# Mutating a helical minibinder against the toxin HicA

The binder covers a surface of HicA, a toxin from Cyanophyceae, that runs from several strands, across loops, to the start of a helix. This surface is rich in arginine and lysine, with a leucine and a tyrosine side by side on the helix. The 73-residue binder lays two helices against it.

Target sequence: MSKIEKLLSKLENDPKSVTFRELCQICDHYFGKPRMEGTSHRVYKTPWPGDPRVNIQQGSKKKNHAKLYQVKQVLRAVQKLKNLEDLNELE

Starting binder sequence: GPMTKEEAAEAFAELKRRLAVYQKMLDEFSAKNGGKTVEQLDSPEGRAEFAELLAEYDRVSDEMEDAFLILDQ

Structure prediction before any mutation:
């Protein structure tokens, strides 16, 4: 299994364990370079308007991790991206 | 008493609407400045404006996380 496949499996099966760095790696892979990158905050462009957005932040209390709602939002965004790619391949 | 899951769901939805306002302002700021980082901005006023928007986003996002953790129980 590739590194990104292992990270995606972790995101799918144990989202609470995903670190901020691991989430950055997932987002960089699927969405490319963030369009806004700060010290603890990254904003990524998506190919669709609106939700789900891909914005990730270090947690206020557990700085090694991202905010959980954002971790789950990233999972939804990756799933949406894969569905769109599947539809394009069927064309 | 402690917030119920129903109350947390309502709070999360309202906070999400508020967060969308700040996200739109951040998107517009980023577009106006050609995707420059804060450190690349030409003016102290621009850097202060961005920092204030980001701080407001962070405060709302922290409240959203608190509500979400109740929902995820």
């Amino acid at each position: 299994m590739s590194k990104i496949e292992k990270l995606l499996s972790k995101l799918e099966n144990d989202p609470k364990s995903v670190t901020f760095r691991e989430l950055c790696q997932i987002c960089d892979h699927y969405f490319g370079k963030p369009r806004m990158e700060g010290t603890s905050h990254r904003v990524y462009k998506t190919p669709w308007p609106g939700d789900p957005r891909v914005n990730i932040q270090q947690g206020s209390k557990k700085k090694n991790h991202a905010k959980l709602y954002q971790v789950k939002q990233v999972l939804r965004a990756v799933q949406k991206l894969k569905n769109l790619e599947d539809l394009n391949e069927l064309e | 008493g402690p917030m119920t899951k129903e109350e947390a769901a309502e709070a999360f939805a309202e906070l999400k609407r508020r967060l969308a306002v700040y996200q739109k302002m951040l998107d517009e700021f980023s577009a106006k400045n050609g995707g420059k980082t804060v450190e690349q901005l030409d003016s102290p006023e621009g850097r202060a404006e961005f920092a204030e928007l980001l701080a407001e986003y962070d405060r709302v996002s922290d409240e959203m996380e608190d509500a979400f953790l109740i929902l995820d129980q």

All structures and binding outcomes here come from computation, and none has been measured. Each variant is built on, and compared with, the working design, meaning the best so far. Residues belong to the binder unless labelled as the target's.

## 1. D72→E

D72, at the end of helix 2, forms salt bridges with target K16 and K72. Lengthening it to glutamate is predicted to be neutral, and the starting design stays. E72 pairs only with target K72, which suggests that the other bridge is dispensable.

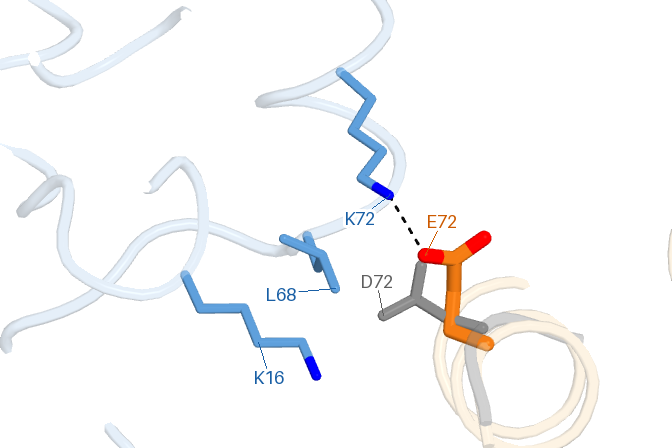
D72→E beside target K16, L68 and K72, with the old side chain in gray, the new one in orange and target residues in blue. Only one of the repeated predictions is pictured each time, with dashes for its possible hydrogen bonds; the text follows the consensus of the predictions, so the two can differ.

## 2. D27→Y + Y57→D

On helix 1, D27 pairs with target R35 and R53. On helix 2, Y57 rests against target H41 and Q57 and hydrogen-bonds to target N55. The combination is predicted to be strongly deleterious and is dropped. The binder can no longer be placed reliably. Losing the acid, the ring or both could be responsible.

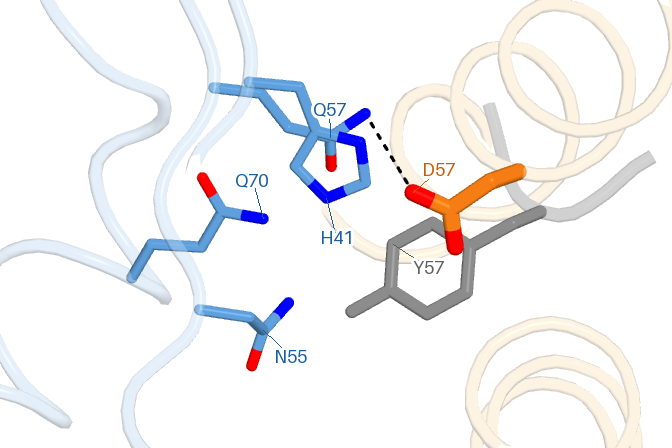
Y57→D with target H41, N55, Q57 and Q70.

## 3. A51→R

A51, on helix 2, makes no lasting contact with the target. Arginine here is predicted to be neutral and is not kept. It finds no steady partner either, which probably explains the indifference.

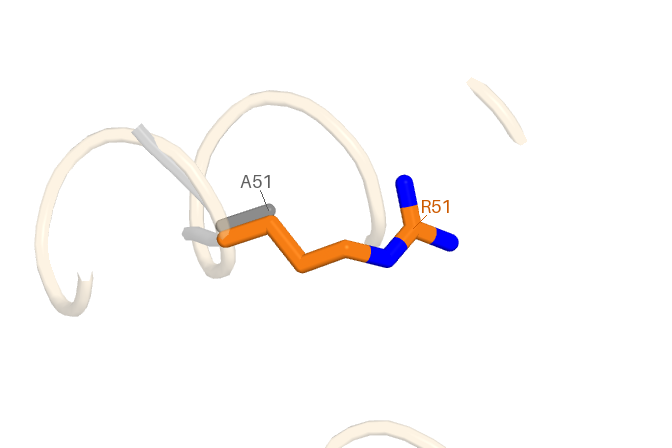
A51→R, with no target residue close enough to draw.

## 4. S61→W

S61, on helix 2, hydrogen-bonds to target Q57 and K67. The predicted effect of tryptophan is deleterious, so serine stays. W61 touches target Q57, K67, Y69 and Q70 but makes neither hydrogen bond. Elsewhere, D27 loses target R53, Y57 loses target Q57 and M64 loses target Y69, as though the bulky ring were wedging the surfaces apart.

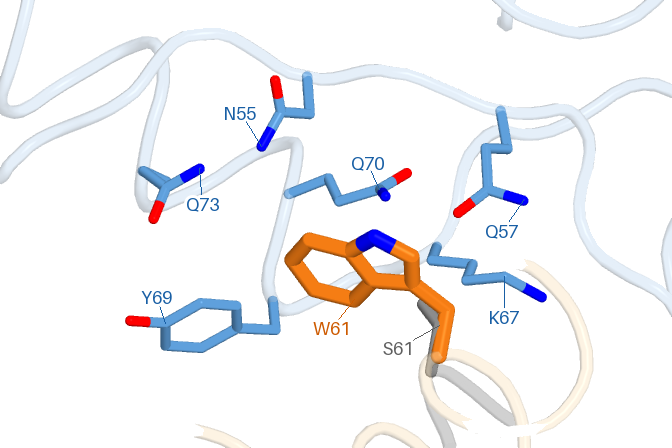
S61→W among target Q57, K67, Y69 and Q70.

## 5. F50→W + Y57→D

F50, on helix 2, leans on target M36, while Y57 meets target H41, N55 and Q57. Together the mutations are predicted to be deleterious, and neither is retained. W50 still touches target M36. D57 contacts target H41 and hydrogen-bonds to target Q57, but both it and Q23 lack the earlier bonds to target N55. S61 also loses its bond to target K67, although D58 gains a backbone bond there. This disturbed network may be the cost, with neither mutation isolated as the cause.

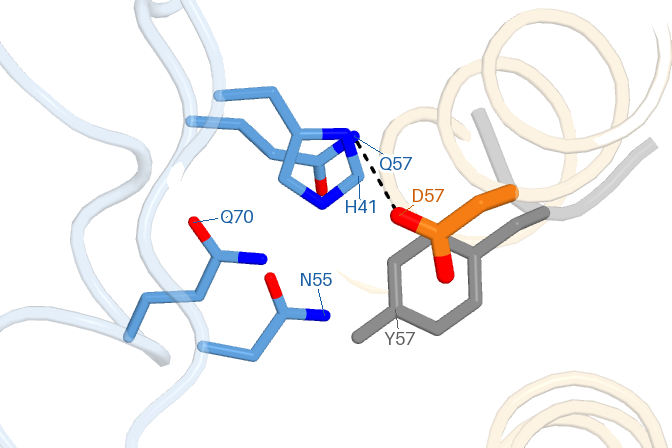
Y57→D near target H41, N55, Q57 and Q70.

## 6. F50→E

An acid replaces the F50 ring that lies against target M36. This is predicted to be strongly beneficial, and the variant becomes the working design. E50 only grazes target E37 and G38. Meanwhile S30 gains contact with target R35 and L54 with target E37, while Y57 gives up its links to target N55 and Q57. Removing the ring may let the helices settle differently, and an acid may suit this generally basic surface, but E50's own contacts do not explain so large a gain.

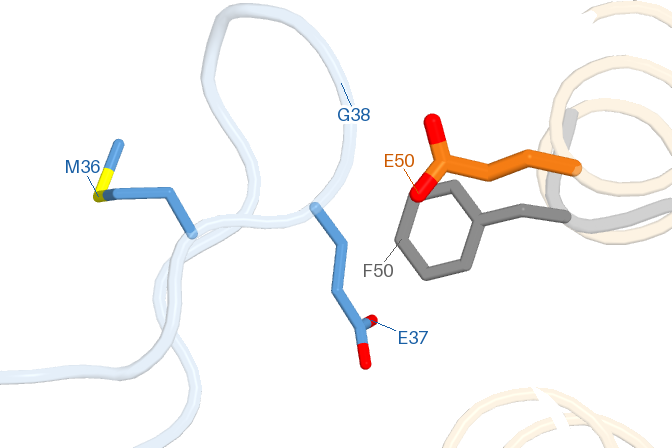
F50→E beside target M36, E37 and G38.

## 7. E10→A + D72→E

E10, on helix 1, has no steady target partner. D72 bridges target K16 and K72 and now also touches target L68. The pair is predicted to be neutral and is not carried forward. A10 stays out of contact and E72 holds only target K72, so the lost contacts appear to matter little.

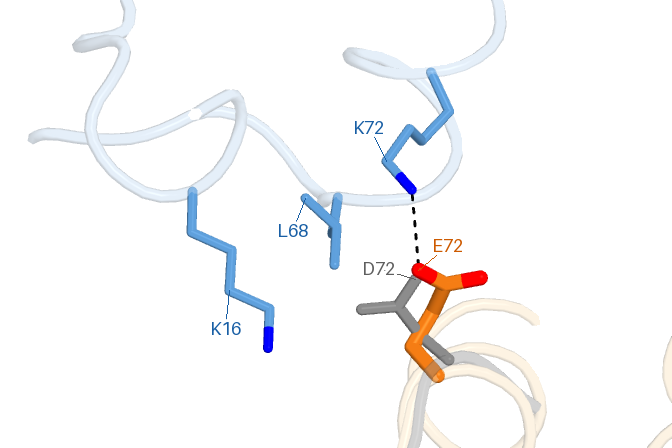
D72→E with target K16, L68 and K72.

## 8. E65→D

E65, on helix 2, lies along target K67, L68 and Y69 and hydrogen-bonds to the backbone of the last two. Shortening it is predicted to be strongly deleterious, so glutamate remains. No dependable binding geometry emerges. Backbone NH groups exposed at the start of a helix are good partners for a carboxylate, and aspartate probably falls short of them despite carrying the same charge.

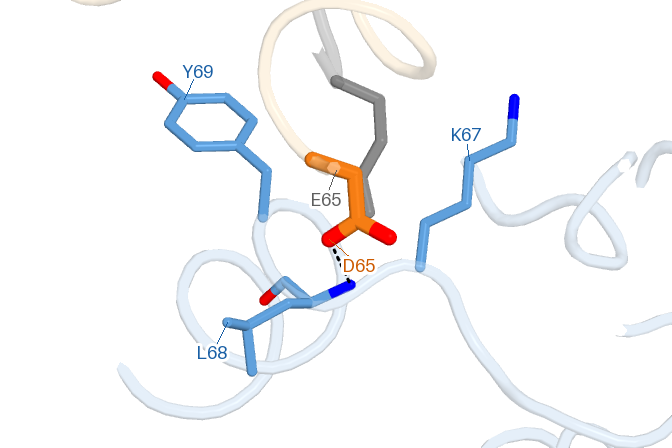
E65→D at target K67, L68 and Y69.

## 9. S61→T + F68→I

In the working design, S61 hydrogen-bonds to target Q57, K67 and Y69. Further along helix 2, F68 covers target L68, Y69 and K72. This variant, predicted to be strongly deleterious, is discarded. I68 reaches the same partners, but T61 bonds only to target K67. On helix 1, Q23 loses its bond to target N55, and D27 and S30 lose target R35. The β-branched side chains may shift the binder's seating, though their separate effects cannot be read from this pair.

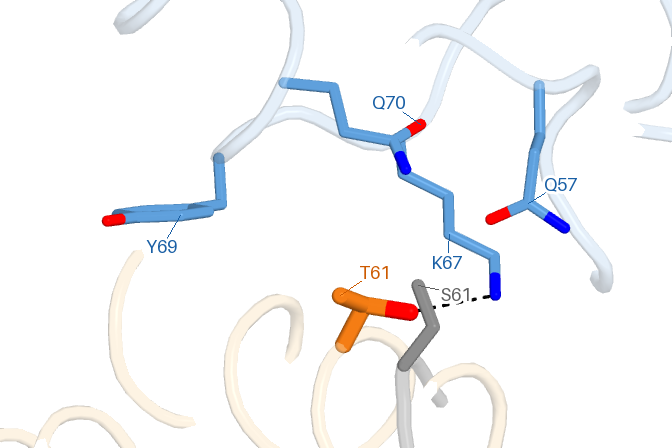
S61→T among target Q57, K67, Y69 and Q70.

## 10. D62→L

D62, on helix 2, makes a hydrogen bond to target S60 and a salt bridge with target K67. Leucine is predicted to be strongly deleterious and is rejected. The binder's placement becomes uncertain, plausibly because a hydrocarbon side chain leaves the target's lysine without its countercharge.

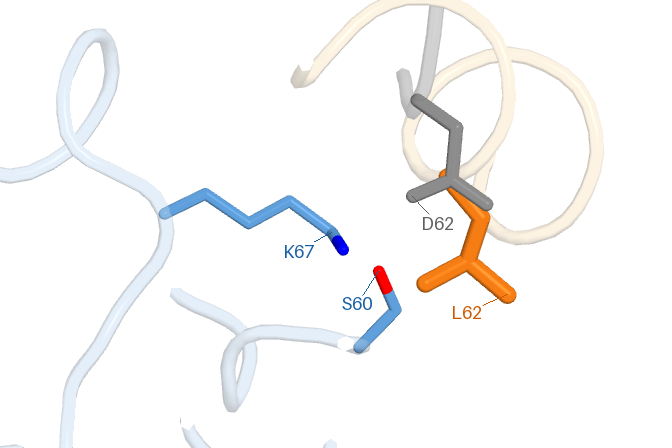
D62→L beside target S60 and K67.

## 11. S61→L

This mutation removes the hydroxyl that bonds to target Q57, K67 and Y69. The prediction is strongly deleterious, and the working design stands. L61 touches target K67 and Q70 without hydrogen bonding, while E65 loses packing against target Y69 and D72 against target L68. Taken with tryptophan and threonine, this suggests a tight polar site suited to serine.

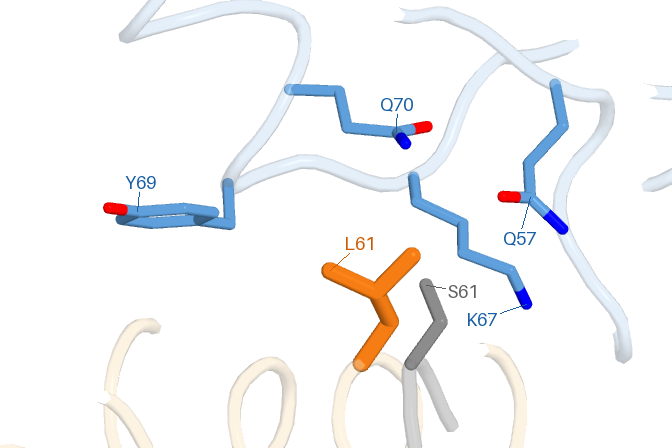
S61→L with target Q57, K67, Y69 and Q70.

## 12. D72→E

D72, which contacts target K16, L68 and K72, is now mutated alone in the design carrying E50. The change is predicted to be neutral and is left out. E72 keeps just the salt bridge with target K72, which again seems sufficient.

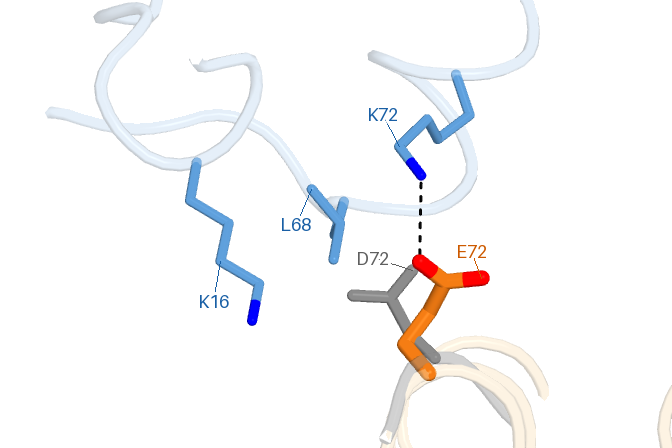
D72→E near target K16, L68 and K72.

## 13. F12→R + L26→K

Both positions are on helix 1, where F12 meets target Y69 and L26 rests against target E37. Making them basic is predicted to be strongly deleterious, and both revert. The complex has no trustworthy modelled arrangement. Lost nonpolar packing and added positive charge facing a basic target are both possible causes, and neither mutation can be singled out.

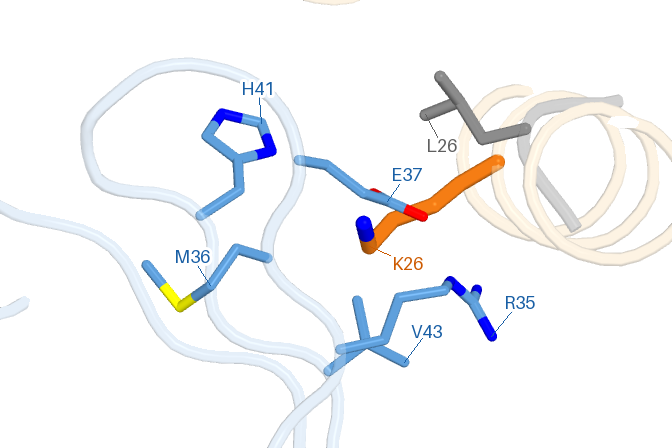
L26→K, with the variant laid onto the earlier design's pose, near target R35, M36, E37, H41 and V43.

## 14. D27→W + Y57→L

D27 bridges target R35 and R53, close to the like-charged target E37, and Y57 sits against target H41. A strongly deleterious effect is predicted, so the pair is dropped. W27 spreads over target R35, V43, Y44 and K45, and L57 still meets target H41. However, the salt bridges at position 27 are gone, as are the hydrogen bonds from S61 to target K67 and from D62 to target S60. The added packing apparently does not repay these polar losses.

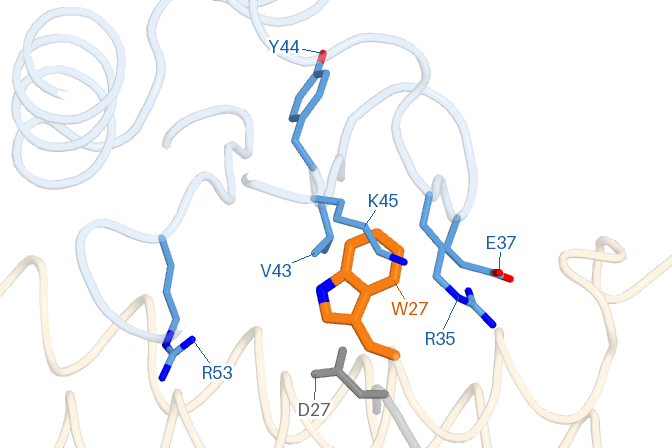
D27→W among target R35, E37, V43, Y44, K45 and R53.

## 15. F68→M

Methionine replaces the ring that covers target L68, Y69 and K72. It is predicted to be strongly deleterious, and phenylalanine stays. The binder has no well-defined position on the target, perhaps because a flexible chain cannot substitute for a broad, rigid face.

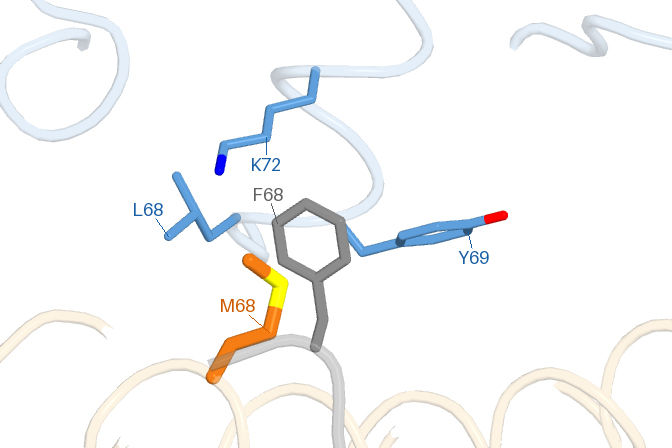
F68→M against target L68, Y69 and K72.

## 16. E56→K + D72→E

E56, on helix 2, has no persistent target contact, while D72 meets target K16, L68 and K72. The combination is predicted to be beneficial, and both mutations join E50 in the working design. K56 has no steady partner, and E72 pairs with target K72. L19 gains contact with target Y69 and Y57 regains its bond to target N55, while D27 loses target R53 and D62 loses target S60. Since D72→E alone is predicted to be neutral, K56 probably contributes, by itself or with E72. Its lack of contacts leaves the mechanism unclear.

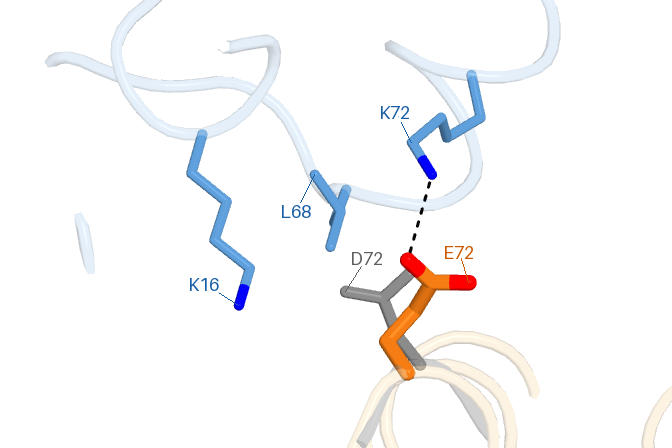
D72→E alongside target K16, L68 and K72.

## 17. F68→I

F68, still against target L68, Y69 and K72, now becomes isoleucine with no accompanying mutation. This is predicted to be strongly deleterious and is not adopted. I68 touches target L68 and Y69 but misses target K72, and binder K16 loses its salt bridge with target D51. As with methionine, hydrophobicity seems insufficient without the ring's shape.

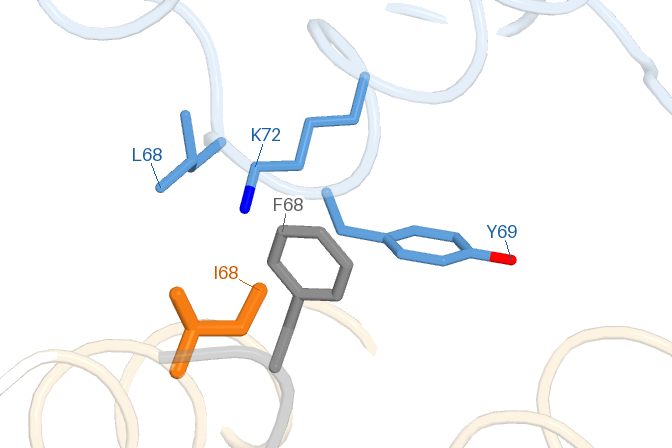
F68→I against target L68, Y69 and K72.

## 18. S30→Q

S30, on helix 1, both touches and hydrogen-bonds to target R35. Glutamine is predicted to be deleterious, so serine is kept. Q30 retains the contact without the bond, while L19 parts from target Y69 and Y57 from target N55. The longer side chain may nudge the binder out of position.

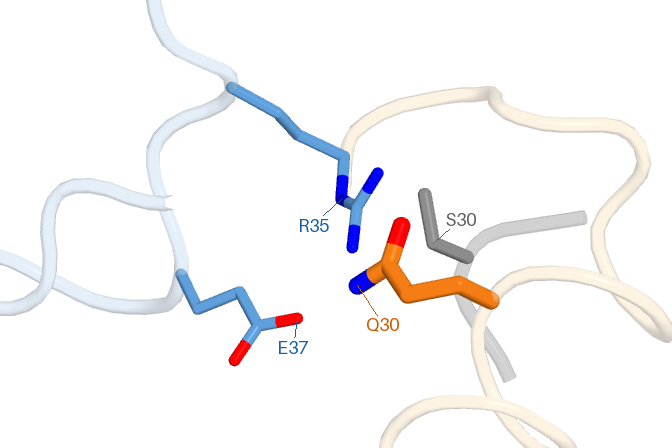
S30→Q beside target R35 and E37.

## The final design

The best design is variant 16, which carries F50→E + E56→K + D72→E and is predicted to bind far better than the starting design, with a confidently modelled interface.

Final binder sequence: GPMTKEEAAEAFAELKRRLAVYQKMLDEFSAKNGGKTVEQLDSPEGRAEEAELLAKYDRVSDEMEDAFLILEQ

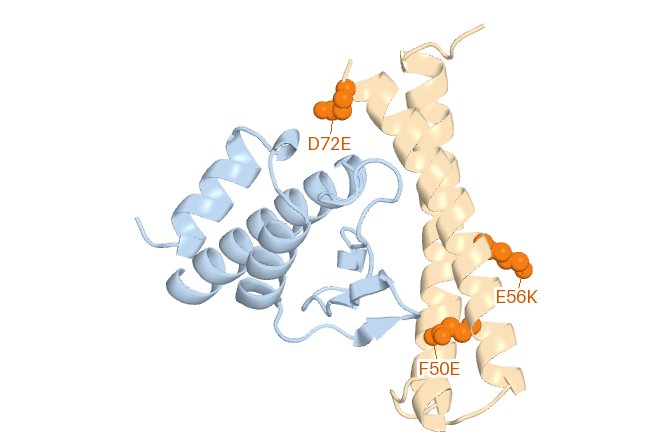
The whole final complex, with the target in pale blue, the binder in pale orange and side chains that differ from the start as orange spheres.

## What this target wants from a binder

Around target K67, L68 and Y69, the predictions favor a precise fit from helix 2. They prefer a small hydroxyl at position 61, an acid at 62 for the target's lysine, a glutamate at 65 long enough to reach the target backbone, and a phenylalanine at 68. F12, L19, M64 and L69 complete the modelled nonpolar packing around target L68 and Y69.

Over the strands, the favored design offers D27 and a small polar S30 to target R35, and Q23 and Y57 to target N55. Support for keeping F12, L26, D27 and Y57 is less direct, because they change only in paired mutations.

At the periphery, the predictions favor glutamate over phenylalanine at 50, accept either acid at 72, and favor lysine at 56 alongside E72. They argue against adding bulk at 30 or 61, shortening the acid at 65, replacing the ring at 68 with an aliphatic chain, or trading interface salt bridges for hydrophobic contact.